Minibinder variants against a bacterial DUF3052 domain-containing protein

Target sequence: MALAAAGYSDTPLPAKLGLKDGMVAAFIALPPELDELADAVNFAQVDRLAEWSAISGSLKYDAVHAFTRQRAEIEDRLGDVETAIKRDGMVWVSWPKKASKVPTDVTEDVIRAEALKRDLVDVKVAAVNEIWSGLKLVIRKDRR

Starting binder: QPLISKEEFERRSAEILEKMAEARKNGTLSEDGFFDLAAKARKPYRKYMGEDADFDTEELYLNQ

Folding the sequences together gives this model.
Amino acid sequence: MALAAAGYSDTPLPAKLGLKDGMVAAFIALPPELDELADAVNFAQVDRLAEWSAISGSLKYDAVHAFTRQRAEIEDRLGDVETAIKRDGMVWVSWPKKASKVPTDVTEDVIRAEALKRDLVDVKVAAVNEIWSGLKLVIRKDRR
Amino acid sequence: QPLISKEEFERRSAEILEKMAEARKNGTLSEDGFFDLAAKARKPYRKYMGEDADFDTEELYLNQ
Repeated sequence: MALAAAGYSDTPLPAKLGLKDGMVAAFIALPPELDELADAVNFAQVDRLAEWSAISGSLKYDAVHAFTRQRAEIEDRLGDVETAIKRDGMVWVSWPKKASKVPTDVTEDVIRAEALKRDLVDVKVAAVNEIWSGLKLVIRKDRR
Repeated sequence: QPLISKEEFERRSAEILEKMAEARKNGTLSEDGFFDLAAKARKPYRKYMGEDADFDTEELYLNQ
């Protein structure tokens, strides 16, 4: 409350995710029911990537939002995603809620552990929709 | 696993956040310490409040 915002949010999803006009963004494995996120603001560029292995480049993206049901994708590719974002960029990693009943070996702890092996830190957890949770990662302040 | 009341959970969460604020004010909370305490507050919060609830420490992090 006084030191952190917690609870249920009425904020529109694009604003909750920090999407802004002018961003260069990538969406990795974007679910069809969330396709509108890739058009949610006036992006300067949007890359729609079918799989995590397609992410490439260095210091390119303001935002990357990657969806996964398999921890191996995070273990194998989160480093490439980190390399691809700008130093003040953000990564959202989304995985299925337990209530969705979608099979997954991904948890918040898995994502956090993989991020902290690198220079990424988790600053926000949010509901993306009825199926997907999201964890927001940014490059730690002392490494920007 | 969810063996505590909502009131007790909220009290624990507030206590952790209060410790973070005090340590930050006194200059004794490292960046690693911040993330450790934030994770300790957020993880049980999600287990207790459910997956539809948000937990945002970004403003607190950027302003430390």

All structures and effects on binding described here came from computational prediction, and none was measured in a laboratory.

1. Replacing binder Glu58 with Ile, in helix 3, was predicted to diminish binding sharply. The glutamate had formed a salt bridge with target Lys136, lain against target Val123 and shared a backbone hydrogen bond with that valine. The variant could not be placed reliably on the target, possibly because isoleucine offered the lysine no charged partner. The starting design remained the incumbent.

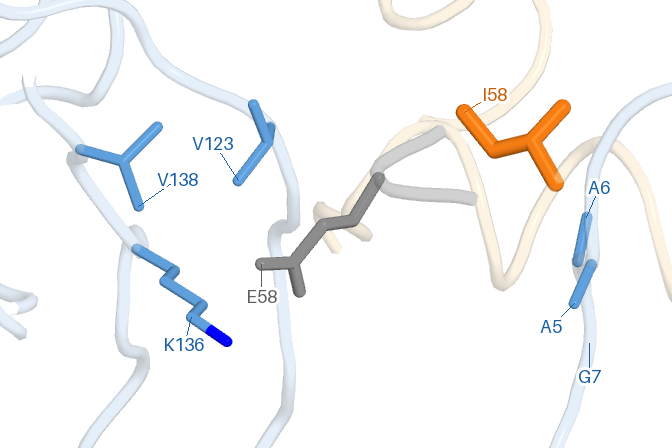
Glu58 to Ile, overlaid on the earlier pose near target Val123, Lys136 and Val138, with the old side chain gray, the new one orange and target residues blue. In every panel, a dashed line is a polar contact in that particular model; the text counts only contacts that most of the models share.

2. Glu51 to Ile, in the binder loop after helix 2, was also predicted to diminish binding greatly. Glu51 had rested against target Lys97 and Lys98 and hydrogen-bonded to the backbone of target Lys98 and Ala99. No dependable bound arrangement emerged. A hydrocarbon side chain cannot accept such bonds, which may explain the loss.

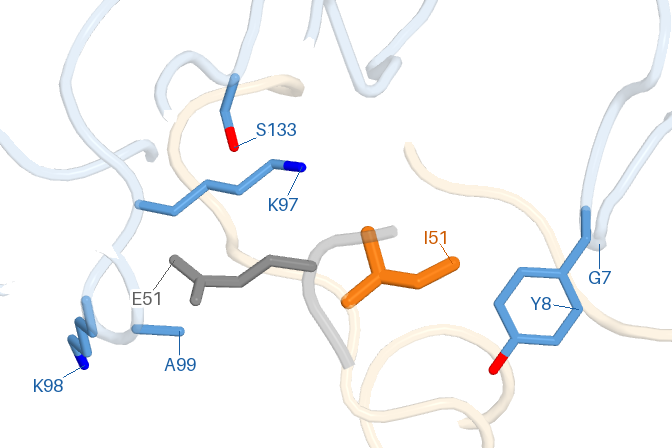
Glu51 to Ile, overlaid on the earlier pose beside target Lys97, Lys98 and Ala99.

3. Lys43 to Asp, in binder helix 2, left predicted binding about the same. The lysine's salt bridge with target Asp109 disappeared, and the aspartate found no lasting partner. That ion pair appeared dispensable, since even reversing the charge was tolerated. The incumbent was kept.

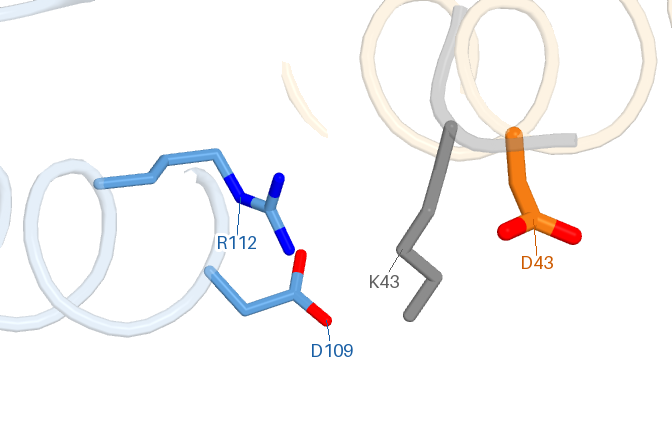
Lys43 to Asp, with target Asp109 and Arg112.

4. In the binder loop, Ala53 to Gln was predicted to diminish binding. Alanine had touched target Tyr8. Glutamine kept that contact, reached target Gly7 and hydrogen-bonded to the Tyr8 backbone. However, binder Met49 lost both its packing and its hydrogen bond with Tyr8, so the larger side chain may have displaced more than it contributed.

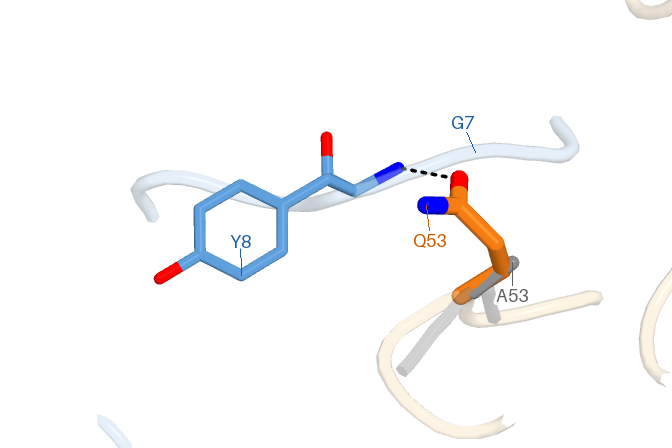
Ala53 to Gln, with target Gly7 and Tyr8.

5. Shortening binder Glu58 to Asp was predicted to diminish binding. Aspartate kept the negative charge but only grazed target Val123, losing the backbone hydrogen bond there and the salt bridge with target Lys136. Together with the isoleucine variant, this suggested that the position needed both the charge and the reach of glutamate.

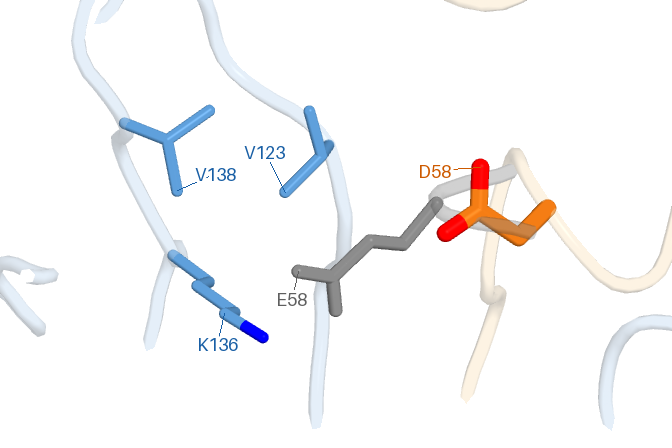
Glu58 to Asp, with target Val123, Lys136 and Val138.

6. Glu31 to Tyr, in binder helix 2, diminished predicted binding. The glutamate had sat near the similarly charged target Asp142, and tyrosine packed against that residue instead. Elsewhere, a backbone hydrogen bond to target Lys141 shifted from binder Tyr61 to Leu62. Removing a repulsion would ordinarily help, so the contacts did not readily explain the result.

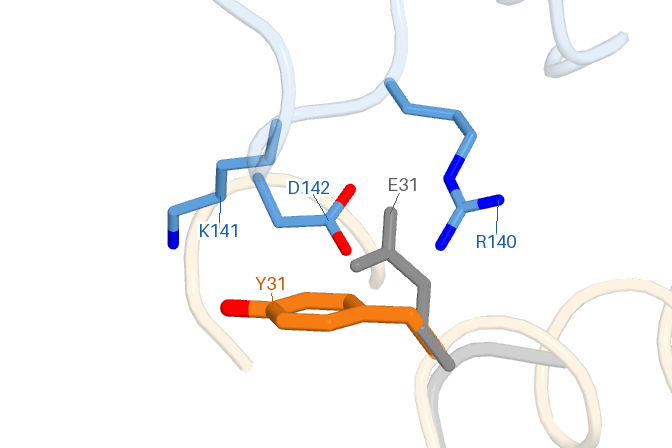
Glu31 to Tyr, with target Arg140, Lys141 and Asp142.

7. With Arg24 to Met, in binder helix 1, predicted binding was essentially unchanged. Neither side chain engaged the target consistently. Binder Phe35 gained contact with target Asp122 and Val123, while binder Tyr61 left Val123 and binder Leu17 left target Ala4. These shifts may have offset each other, and the replacement was not retained.

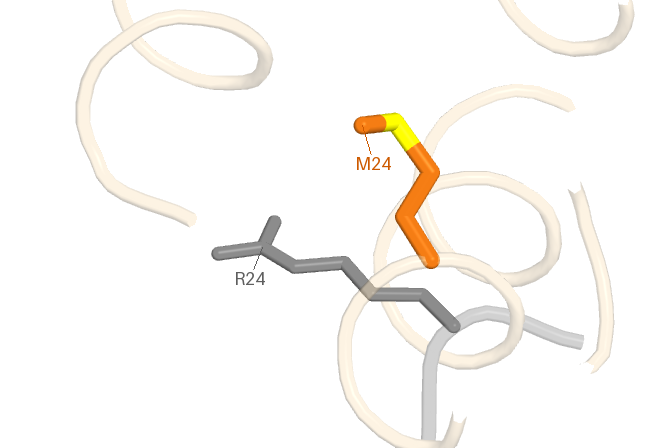
Arg24 to Met, with no target residue near enough to show.

8. A steep drop in binding was predicted for Phe55 to Asn, in the binder loop. Phenylalanine had packed against target Ala6 while its backbone hydrogen-bonded to that of target Val125. The variant yielded no trustworthy complex. Asparagine could in principle make the same backbone bond, so the large nonpolar ring may have been what held this stretch in position.

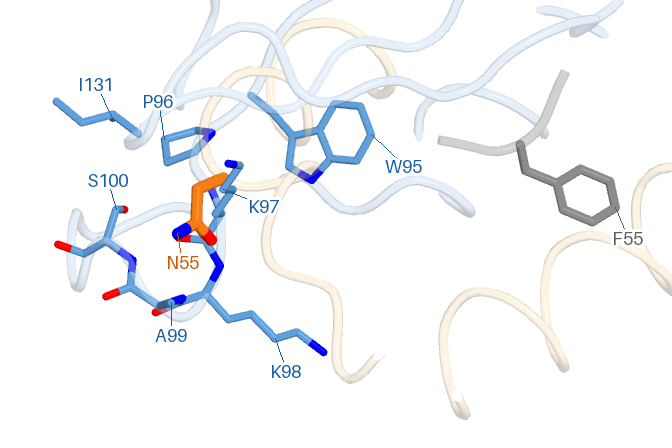
Phe55 to Asn, overlaid on the earlier pose, with target residues including Trp95, Lys97 and Ile131.

9. Asp52 to Val, in the same loop, was predicted to diminish binding. Valine preserved the packing against target Tyr8 but gave up the salt bridge with target Lys97. Binder Tyr45 also lost its hold on target Ala6 and Gly7. Nonpolar contact alone seemed a poor substitute for an acid beside that lysine.

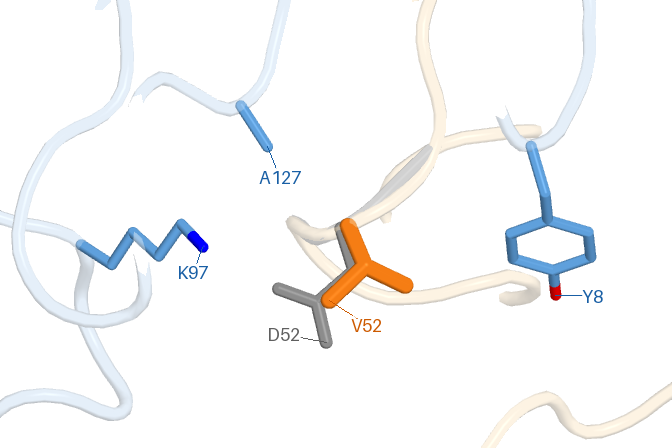
Asp52 to Val, with target Tyr8, Lys97 and Ala127.

10. Predicted binding fell with Met49 to Gln, at the end of binder helix 2. The backbone hydrogen bond to target Tyr8 survived, but the packing against it did not, and a few contacts elsewhere lapsed. Glutamine is similar in length to methionine but more polar, which probably made it a poorer neighbor for the tyrosine.

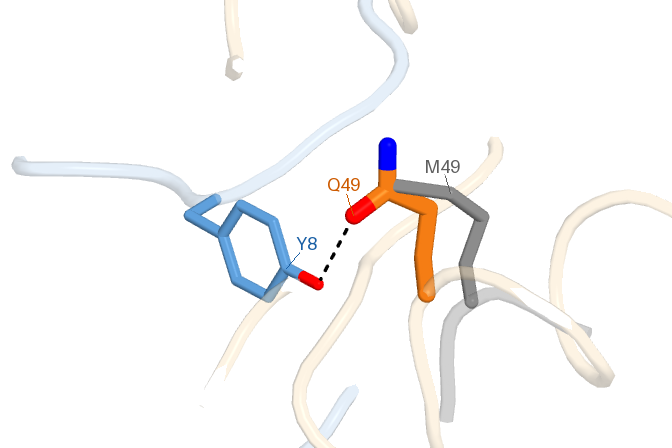
Met49 to Gln, with target Tyr8.

11. Ala21 to Met, in binder helix 1, made no appreciable difference to predicted binding. Alanine had touched target Leu3, whereas methionine made no persistent contact. Binder Met20 took over at Leu3, and binder Phe35 reached target Arg112 and Leu116, perhaps compensating. The incumbent stayed.

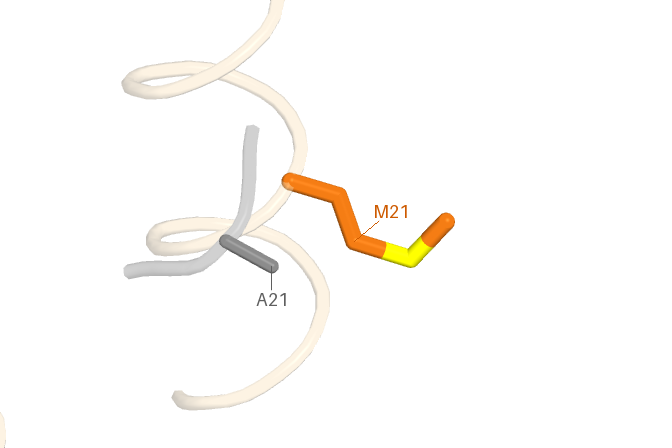
Ala21 to Met, with the old binder overlaid on the new pose and no target residue near enough to show.

12. Changing binder Glu51 to Ser was predicted to diminish binding. Serine kept none of the contacts with target Lys97, Lys98 and Ala99, and neighboring binder Asp52 and Ala53 came away from target Tyr8. Since neither a small polar residue nor isoleucine could stand in, the long acidic side chain probably anchored this part of the loop.

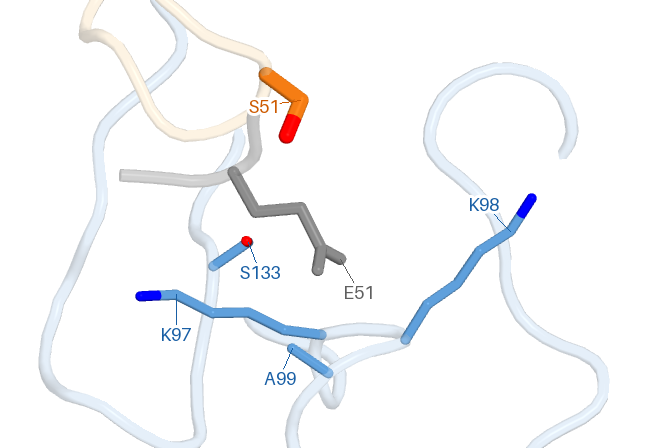
Glu51 to Ser, with target Lys97, Lys98, Ala99 and Ser133.

13. Pro44 to Ala, in binder helix 2, was predicted to boost binding. Neither residue had a stable contact with the target, and the only interface change was that binder Tyr61 stopped touching target Val123. The contacts therefore did not account for the gain. Proline lacks the backbone amide hydrogen that helices use for hydrogen bonding, so alanine may have steadied a helix that bears several interface residues. This variant became the incumbent.

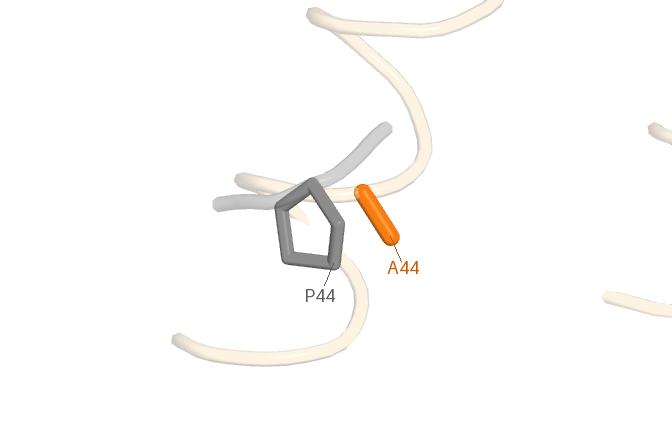
Pro44 to Ala, with no target residue close enough to draw.

14. Made on the Ala44 incumbent, Thr28 to Leu was predicted to leave binding much as it was. The position lay in the loop between binder helices 1 and 2, where neither residue held on to the target. The added nonpolar surface apparently found no use, and threonine was kept.

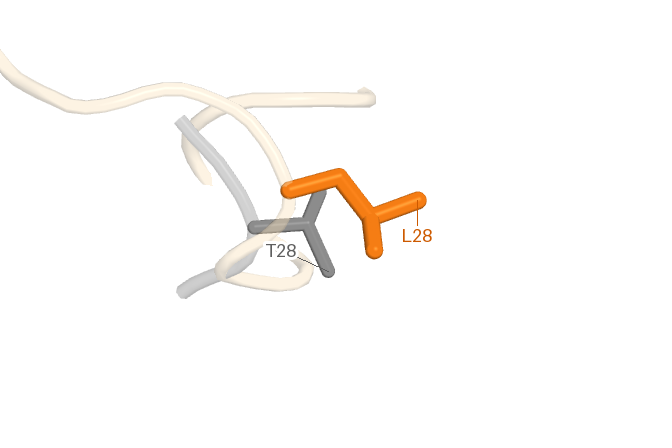
Thr28 to Leu, with no target residue in range.

15. Phe9 to Lys, in binder helix 1, boosted predicted binding. Neither side chain made lasting contact with the target, and no other contacts changed, leaving the cause uncertain. A charged residue that readily forms helices may simply have suited this part of the binder better than an aromatic ring. Lys9 joined Ala44 in the incumbent.

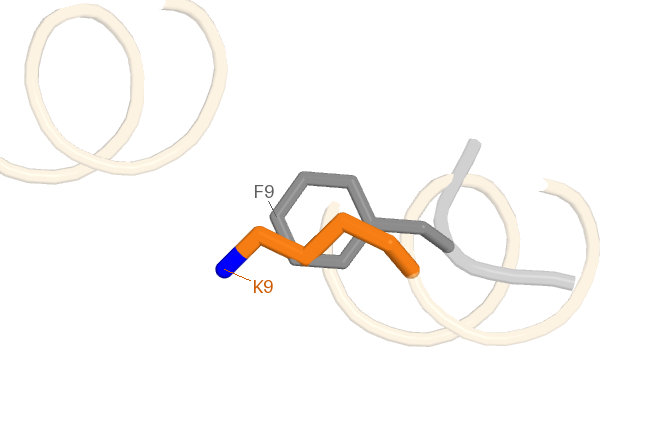
Phe9 to Lys, with no target residue near enough to show.

16. Just before binder helix 3, Thr57 to Ile was predicted to boost binding. Isoleucine kept the hydrogen bond between its backbone and that of target Val123, and exchanged threonine's additional hydrogen bond for packing against the valine. Binder Phe35 also gained contact with Val123. Both threonine and isoleucine branch at the beta carbon and suit an extended backbone, so the replacement plausibly preserved the pairing with the target strand while covering a nonpolar patch better. It was carried forward.

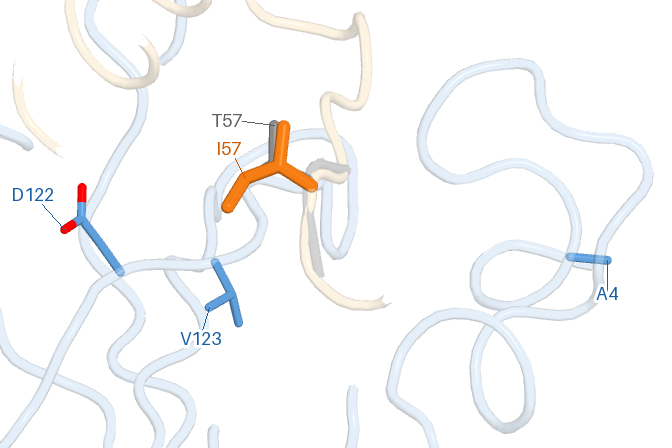
Thr57 to Ile, with target Ala4, Asp122 and Val123.

The best design combined Pro44 to Ala, Phe9 to Lys and Thr57 to Ile. Together they were predicted to boost binding greatly over the start, and the interface was modelled with confidence.

Final binder: QPLISKEEKERRSAEILEKMAEARKNGTLSEDGFFDLAAKARKAYRKYMGEDADFDIEELYLNQ

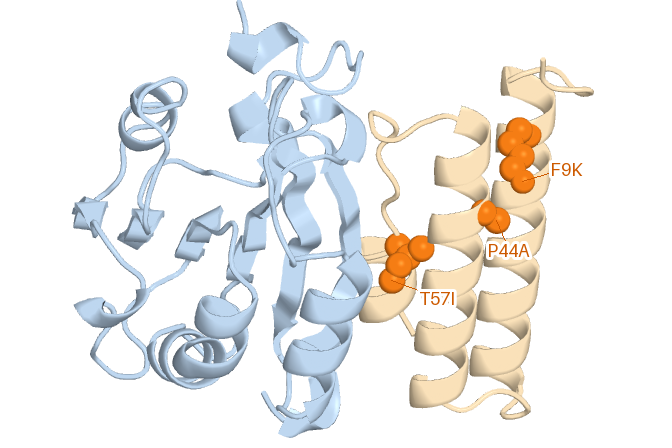
The whole final complex, with the target pale blue, the binder pale orange and the side chains that differ from the start as orange spheres.

For this target, the predictions favored a binder whose backbone at positions 55, 57 and 58 paired with the target strand at Val123 and Val125, with nonpolar Phe55 and Ile57 along that stretch. They also favored acids beside the target's lysines: binder Glu51 at target Lys97 to Ala99, binder Asp52 at target Lys97, and binder Glu58 at target Lys136. Binder Asp54 and Asp56 formed salt bridges with target Lys16 and Lys124, binder Arg42 paired with target Glu108 and Asp122, and binder Phe35 and Tyr61 covered target Val121, although none of these positions was varied.

Away from the target, the predictions preferred alanine to proline at binder position 44 and lysine to phenylalanine at 9. They argued against shortening or neutralizing binder Glu51 and Glu58, removing the charge at 52, placing polar amides at 49, 53 or 55, and introducing tyrosine at 31.